# Mutating a nanobody against an Actinomycetes PH domain-containing protein

Target, a PH domain-containing protein from Actinomycetes: MKQKLHDALVTIATPLLNPGETPAATGRARVGKVSIARNAALAAASMVLSGGTVGMYAMNKAYYVLLTSERLLLLEAHWLTARPTAKIVGDIPRALLSIEDVKRAVMTSVTLSISGEDKGLLLKYPTFDREGAELLLKAFGVAPSLTN

Starting nanobody binder, numbered sequentially along the chain: QVQLVESGGGLVQPGGSLRLSCAASGSISSVSLMGWYRQAPGKQRELVAHITLSGSTNYADSVKGRFTISRDNAKNTVYLQMNSLKPEDTAVYYCNEQGYKMNWDTYRTTKISDSWGQGTQVTVSS

All structures and outcomes here are computed predictions of the binding interface, not measurements.

1. If we introduce Tyr100 to Met and Tyr107 to Trp in the binder's CDR3, should we expect an improvement? Prediction: No, expect a decline. Met100 lies against target Pro93 and Leu96, as tyrosine does. Trp107 keeps the contacts with target Val31, Gly32, Leu74 and Leu121 and adds Lys33, but nearby binder Thr109 loses a hydrogen bond to target Asp91 and its contact with Ile92. The larger ring may disturb this stretch, though neither mutation is isolated. The starting design remains the incumbent, the best so far.

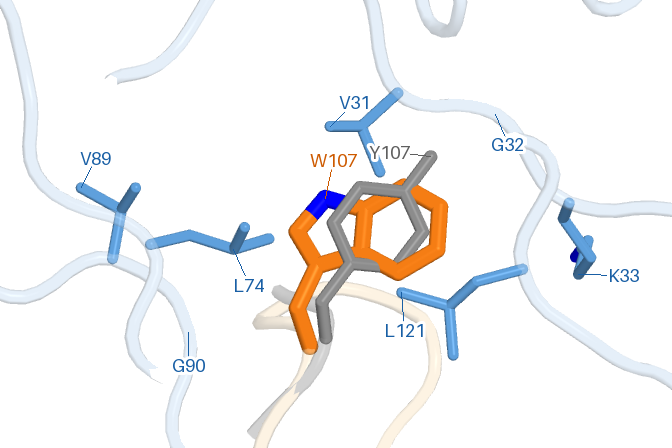
Tyr107 to Trp near target Val31, Lys33, Leu74 and Leu121, with the old side chain gray, the new one orange and target residues blue. In every panel, a dashed line is a polar contact in that particular model; a bond that most other predictions lack is treated as absent in the text.

2. With Ser32 to Ala in CDR1 and Ser56 to Asn in CDR2, does the variant hold onto the target as well as before? Prediction: Yes, and even better. Both serines only graze the target. Ala32 now rests against target Ser115 and hydrogen-bonds to it through the backbone, while the longer Asn56 reaches the backbone of target Leu97. Binder Leu53 and Met102 also gain backbone bonds, which plausibly helps offset some lost packing around target Leu96. Both mutations are carried forward.

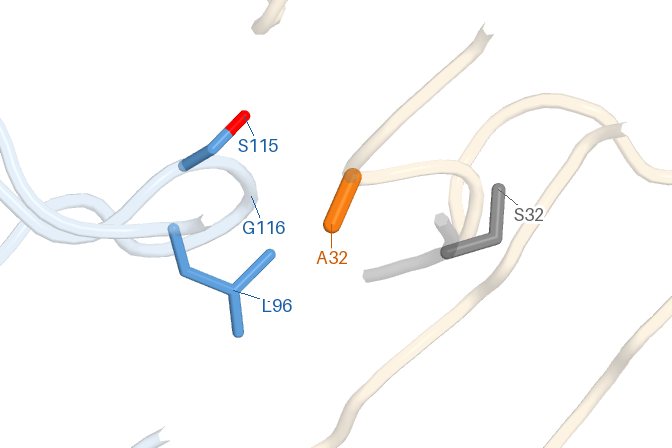
Ser32 to Ala beside target Leu96, Ser115 and Gly116.

3. Is Tyr100 to Arg in CDR3 bad news for binding? Prediction: No, it is good news. Arginine's long hydrocarbon stem covers target Pro93 and Leu96, just as the ring does. Elsewhere, binder Val31, Leu33 and framework Gln44 gain contacts with target Gly116, Pro93 and Pro19 respectively, while Ala32 lets go of target Ser115. The local contacts do not explain the gain, which may come from this resettling. Arg100 joins the incumbent.

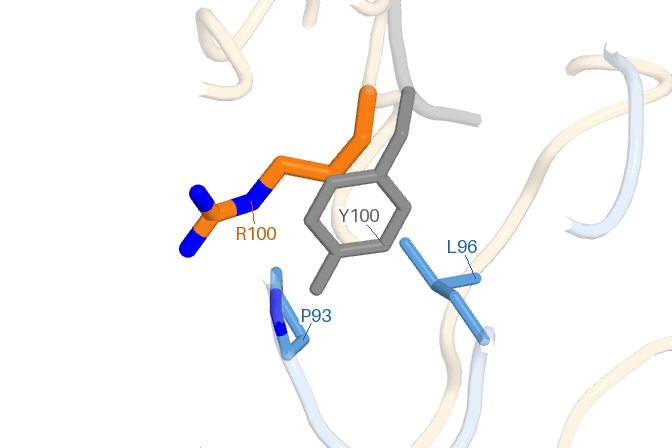
Tyr100 to Arg beside target Pro93 and Leu96.

4. Is complex formation favored or disfavored by His50 to Tyr in CDR2 with Tyr107 to Pro in CDR3? Prediction: Strongly disfavored. Tyr50 makes fuller contact with target Ala95 than histidine does. Pro107 keeps the backbone bond with target Asp91 and still touches Leu121, but no longer reaches Val31 or Leu74. Uncovering these hydrophobic target residues is a likely cost, although Tyr50 may share the blame. The incumbent stays.

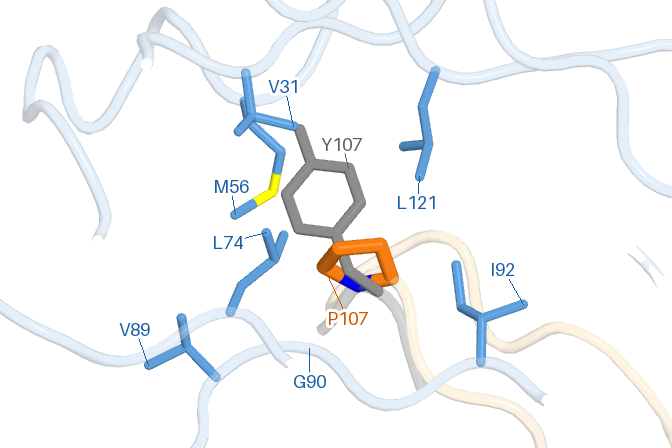
Tyr107 to Pro near target Val31, Leu74 and Leu121.

5. Would the Tyr107 to Phe variant bind more weakly than the incumbent, or more strongly? Prediction: Probably neither; roughly equal. Phenylalanine preserves the packing against target Val31, Leu74 and Leu121 and the backbone bond with Asp91. The ring appears to do the work, with little help from the hydroxyl. Tyr107 is retained.

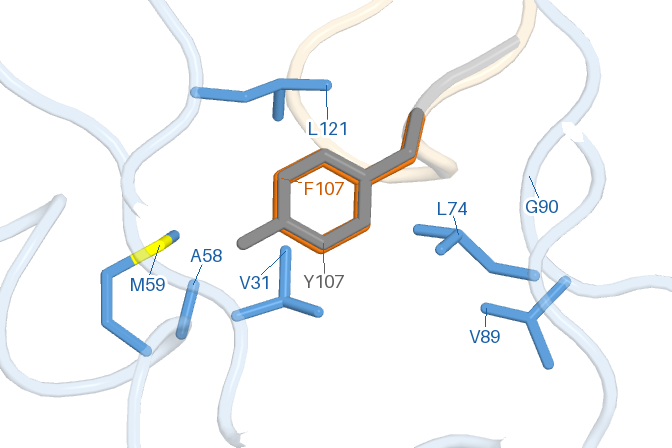
Tyr107 to Phe near target Val31, Leu74 and Leu121.

6. What consequence do Val31 to Arg in CDR1 and Trp104 to Glu in CDR3 have for binding? Prediction: Binding becomes stronger. At binder position 31, valine merely touches target Gly116, whereas arginine hydrogen-bonds to its backbone and forms a salt bridge with Glu117. Glu104 gives up tryptophan's broad contacts, including target Ile114, Glu117, Lys119 and Leu121, and makes a backbone bond to Lys33. Binder Asn103 and Thr106 also gain backbone bonds to that lysine, and Met102 settles against it. The new polar network may outweigh the lost packing, but the credit cannot be divided. Both mutations are kept.

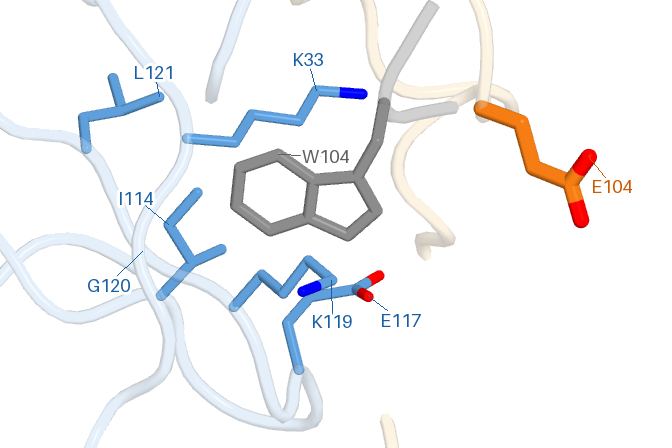
Trp104 to Glu near target Lys33, Ile114, Glu117, Lys119 and Leu121.

7. If we introduce Tyr107 to Phe into this new incumbent, should we expect an improvement? Prediction: No, expect no meaningful change. Tyr107 now hydrogen-bonds to the backbone of target Val31, and its contacts extend to Gly32, Lys33 and Tyr63. Phenylalanine loses that bond but keeps all the packing and the backbone pairing with target Val89 and Asp91. The hydroxyl again seems dispensable, and the incumbent stands.

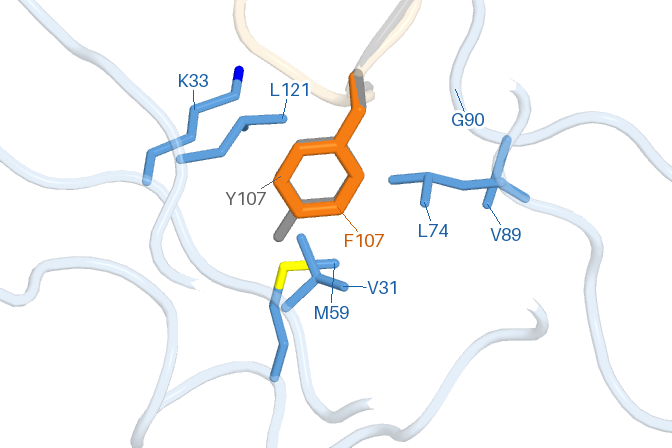
Tyr107 to Phe near target Val31, Lys33, Leu74 and Leu121.

8. Does a variant with Arg31 to Tyr in CDR1 and Asn103 to Asp in CDR3 still hold on as well? Prediction: Yes, about as well. Tyr31 leans on target Gly116, giving up both the hydrogen bond and the salt bridge with Glu117. Asp103 keeps its backbone bond to target Lys33. Either the salt bridge is worth little, or the new negative charge near that lysine compensates. Neither mutation is adopted.

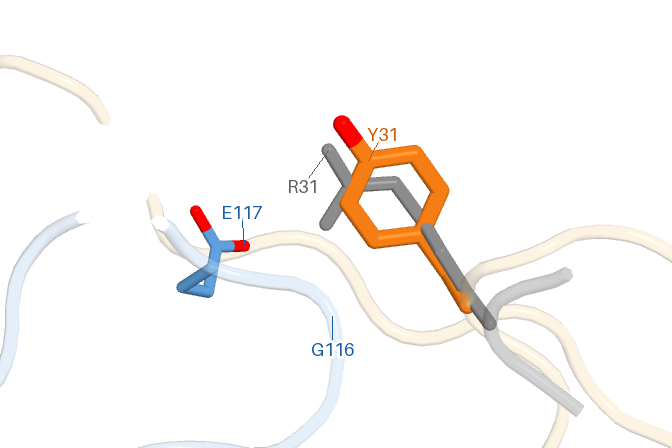
Arg31 to Tyr beside target Gly116 and Glu117.

9. Is Tyr59 to Ser in CDR2 bad news for binding? Prediction: No, neither good nor bad. Both residues only brush target Ser69, so removing the ring presumably sacrifices little at the interface. The incumbent is unchanged.

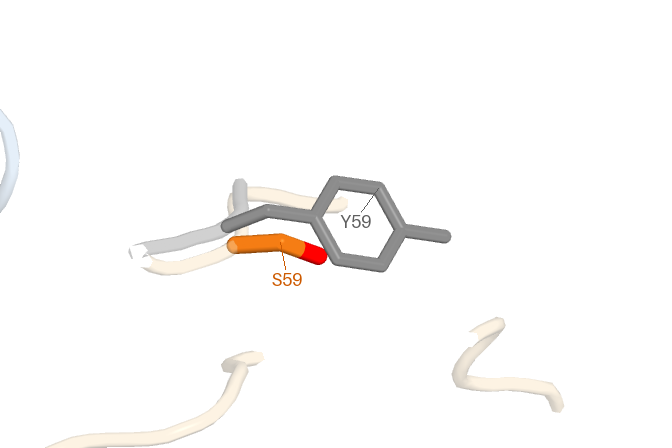
Tyr59 to Ser, with no target residue close enough to draw.

10. Do Asn56 to Ile and Asn58 to Glu, both in CDR2, favor or disfavor the complex? Prediction: They strongly disfavor it. In the incumbent, Asn56 hydrogen-bonds to the backbone of target Ala95 and Leu97, while Asn58 bonds to Arg94 and the Ser69 backbone. The variant cannot be placed reliably on the target, so its contacts are unknown. Isoleucine's side chain cannot hydrogen-bond, and glutamate is longer and lacks the amide donor, so either could break this network. Both are discarded.

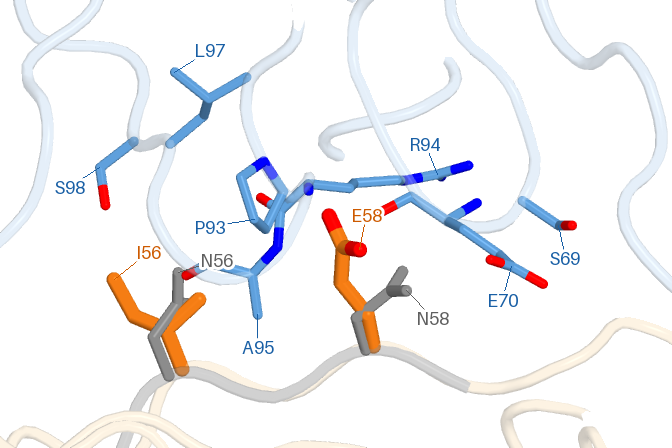
Asn56 to Ile and Asn58 to Glu, overlaid on the incumbent's pose near target Ser69, Arg94, Ala95 and Leu97.

11. Would Leu33 to Gly in CDR1 with Arg100 to Lys in CDR3 make binding weaker or stronger? Prediction: Much weaker, most likely. Binder Leu33 and Arg100 together cover target Pro93 and Leu96, and the variant yields no trustworthy bound arrangement. Glycine removes a hydrophobic side chain and loosens the backbone, making it the likelier culprit, but lysine is not tested alone. The incumbent stays.

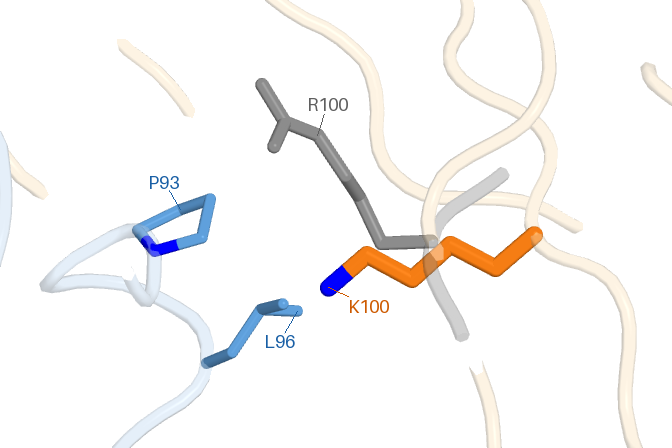
Arg100 to Lys, overlaid on the incumbent's pose beside target Pro93 and Leu96.

12. What do Thr106 to Asn and Tyr107 to Phe in CDR3 do to binding? Prediction: Binding becomes stronger. Asn106 keeps threonine's backbone bond to target Lys33. Phe107 retains the ring's packing without the hydroxyl bond, and binder Thr109 slips away from target Pro93. These contacts do not explain the gain. Since Phe107 alone is neutral on the same incumbent in variant 7, the benefit probably comes from Asn106 or from the pairing. Both are carried forward.

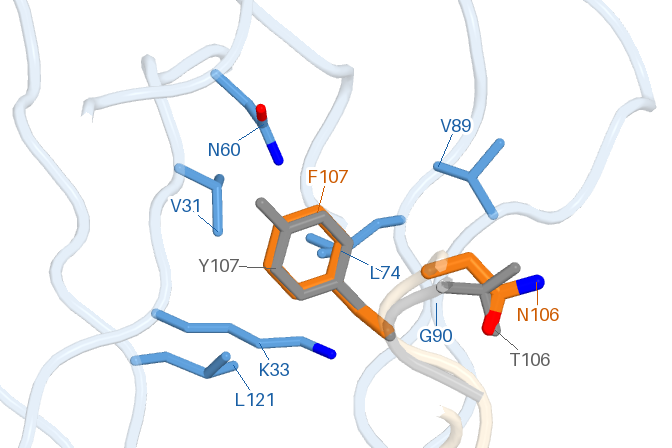
Thr106 to Asn and Tyr107 to Phe near target Val31, Lys33, Leu74 and Leu121.

13. If we introduce Arg100 to Met and Phe107 to Ile in CDR3, should the binder improve? Prediction: No, expect a large decline. The binder shifts on the target, and Met100 meets target Ile92 instead of Pro93 and Leu96. Ile107 keeps much of the packing but loses target Leu74 and the backbone pairing with Val89 and Asp91. Binder Arg108 gains a salt bridge with target Glu76 but approaches the like-charged Lys87, and framework contacts with target Pro19 and Glu70 are lost. A branched side chain may be a poor substitute for the flat ring, though Met100 could also drive the shift. Neither is kept.

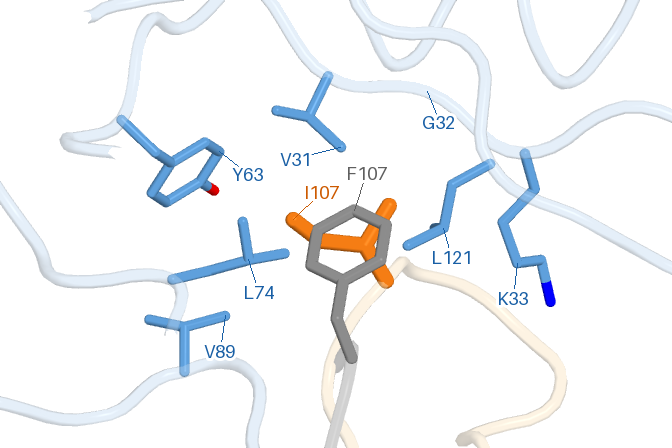
Phe107 to Ile near target Val31, Tyr63, Leu74, Val89 and Leu121.

14. With Thr52 to Leu in CDR2 and Asn103 to Lys in CDR3, does the binder hold on as well as before? Prediction: Yes, about as well. Leu52 sits against target Ala95 and Leu96 as threonine does, and Lys103 keeps the backbone bond to target Lys33. Binder Lys101 replaces Arg31 as the salt-bridge partner of target Glu117, and binder Asn58 trades its bond to target Arg94 for one to the Ala95 backbone. These exchanges seem to cancel, and the incumbent stands.

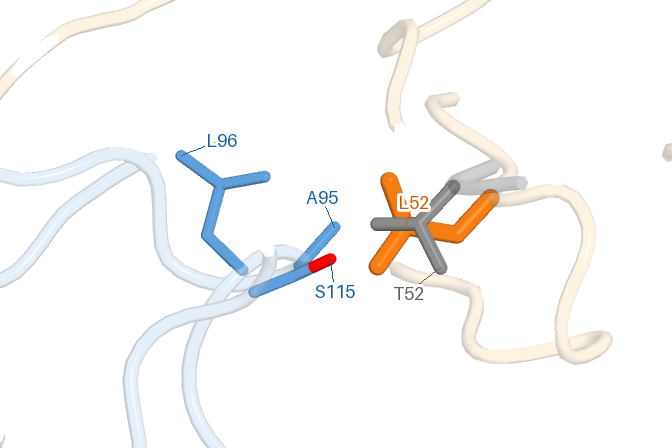
Thr52 to Leu near target Ala95, Leu96 and Ser115.

15. Is Thr57 to Ile in CDR2 bad news for binding? Prediction: No, it makes little difference. Threonine only skims target Ala95, and isoleucine makes no lasting contact, so the added hydrophobic surface seems to go unused. Neighboring Asn56 loses its bond to the target's Leu97 backbone at no evident cost. Thr57 is retained.

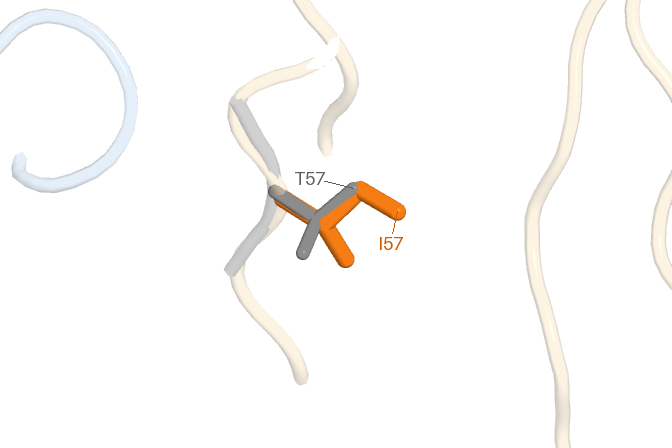
Thr57 to Ile, with no target residue close enough to draw.

16. Is complex formation favored or disfavored by Asn58 to Tyr in CDR2? Prediction: Strongly disfavored. Asparagine hydrogen-bonds to target Ser69 and Arg94 and nestles against Arg94 and Ala95, whereas tyrosine only grazes Ser69. Farther away, binder Arg31 loses its bonds to target Gly116 and Glu117. This single mutation suggests that the site needs a compact polar side chain, consistent with variant 10. The incumbent stays.

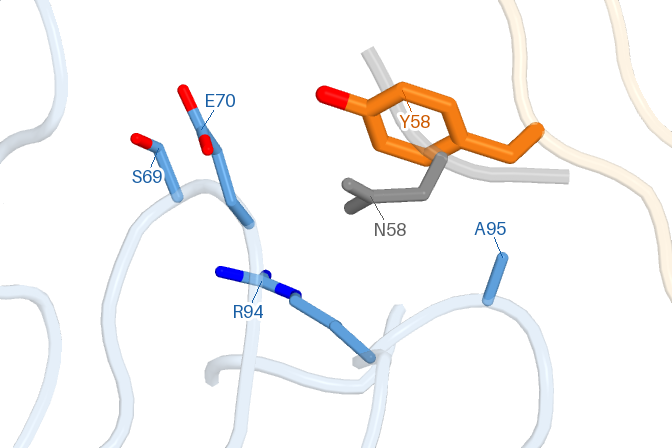
Asn58 to Tyr near target Ser69, Glu70, Arg94 and Ala95.

The best design overall is variant 12, predicted to bind far better than the start and with a confidently modelled interface. It carries Val31 to Arg, Ser32 to Ala, Ser56 to Asn, Tyr100 to Arg, Trp104 to Glu, Thr106 to Asn and Tyr107 to Phe.

Its sequence: QVQLVESGGGLVQPGGSLRLSCAASGSISSRALMGWYRQAPGKQRELVAHITLSGNTNYADSVKGRFTISRDNAKNTVYLQMNSLKPEDTAVYYCNEQGRKMNEDNFRTTKISDSWGQGTQVTVSS

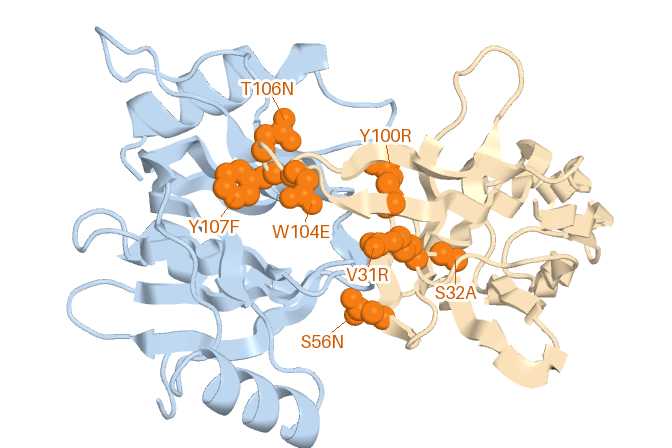
The final complex, with the target pale blue, the binder pale orange and side chains that differ from the start as orange spheres.

For this target, the predictions favor phenylalanine or tyrosine at binder position 107, lying against target Val31, Tyr63, Leu74 and Leu121, while the backbone at 107 and 109 pairs with the target strand containing Asp91. Around target Pro93 to Leu97, they favor leucine at binder position 33 and arginine at 100 for packing, and asparagines at 56 and 58 for hydrogen bonds, with the clearest evidence for Arg100 and Asn58. They also favor a CDR3 whose backbone engages target Lys33, as it does with Glu104 and Asn106. Binder Arg31 complements target Glu117 but appears replaceable, and binder positions 52, 57, 59 and 103 tolerate the changes tried.

The predictions argue most directly against a bulky ring at binder position 58. Tryptophan, proline or isoleucine at 107, glycine at 33, methionine or lysine at 100, tyrosine at 50, isoleucine at 56 and glutamate at 58 also warrant caution, although each fares poorly only alongside a second mutation.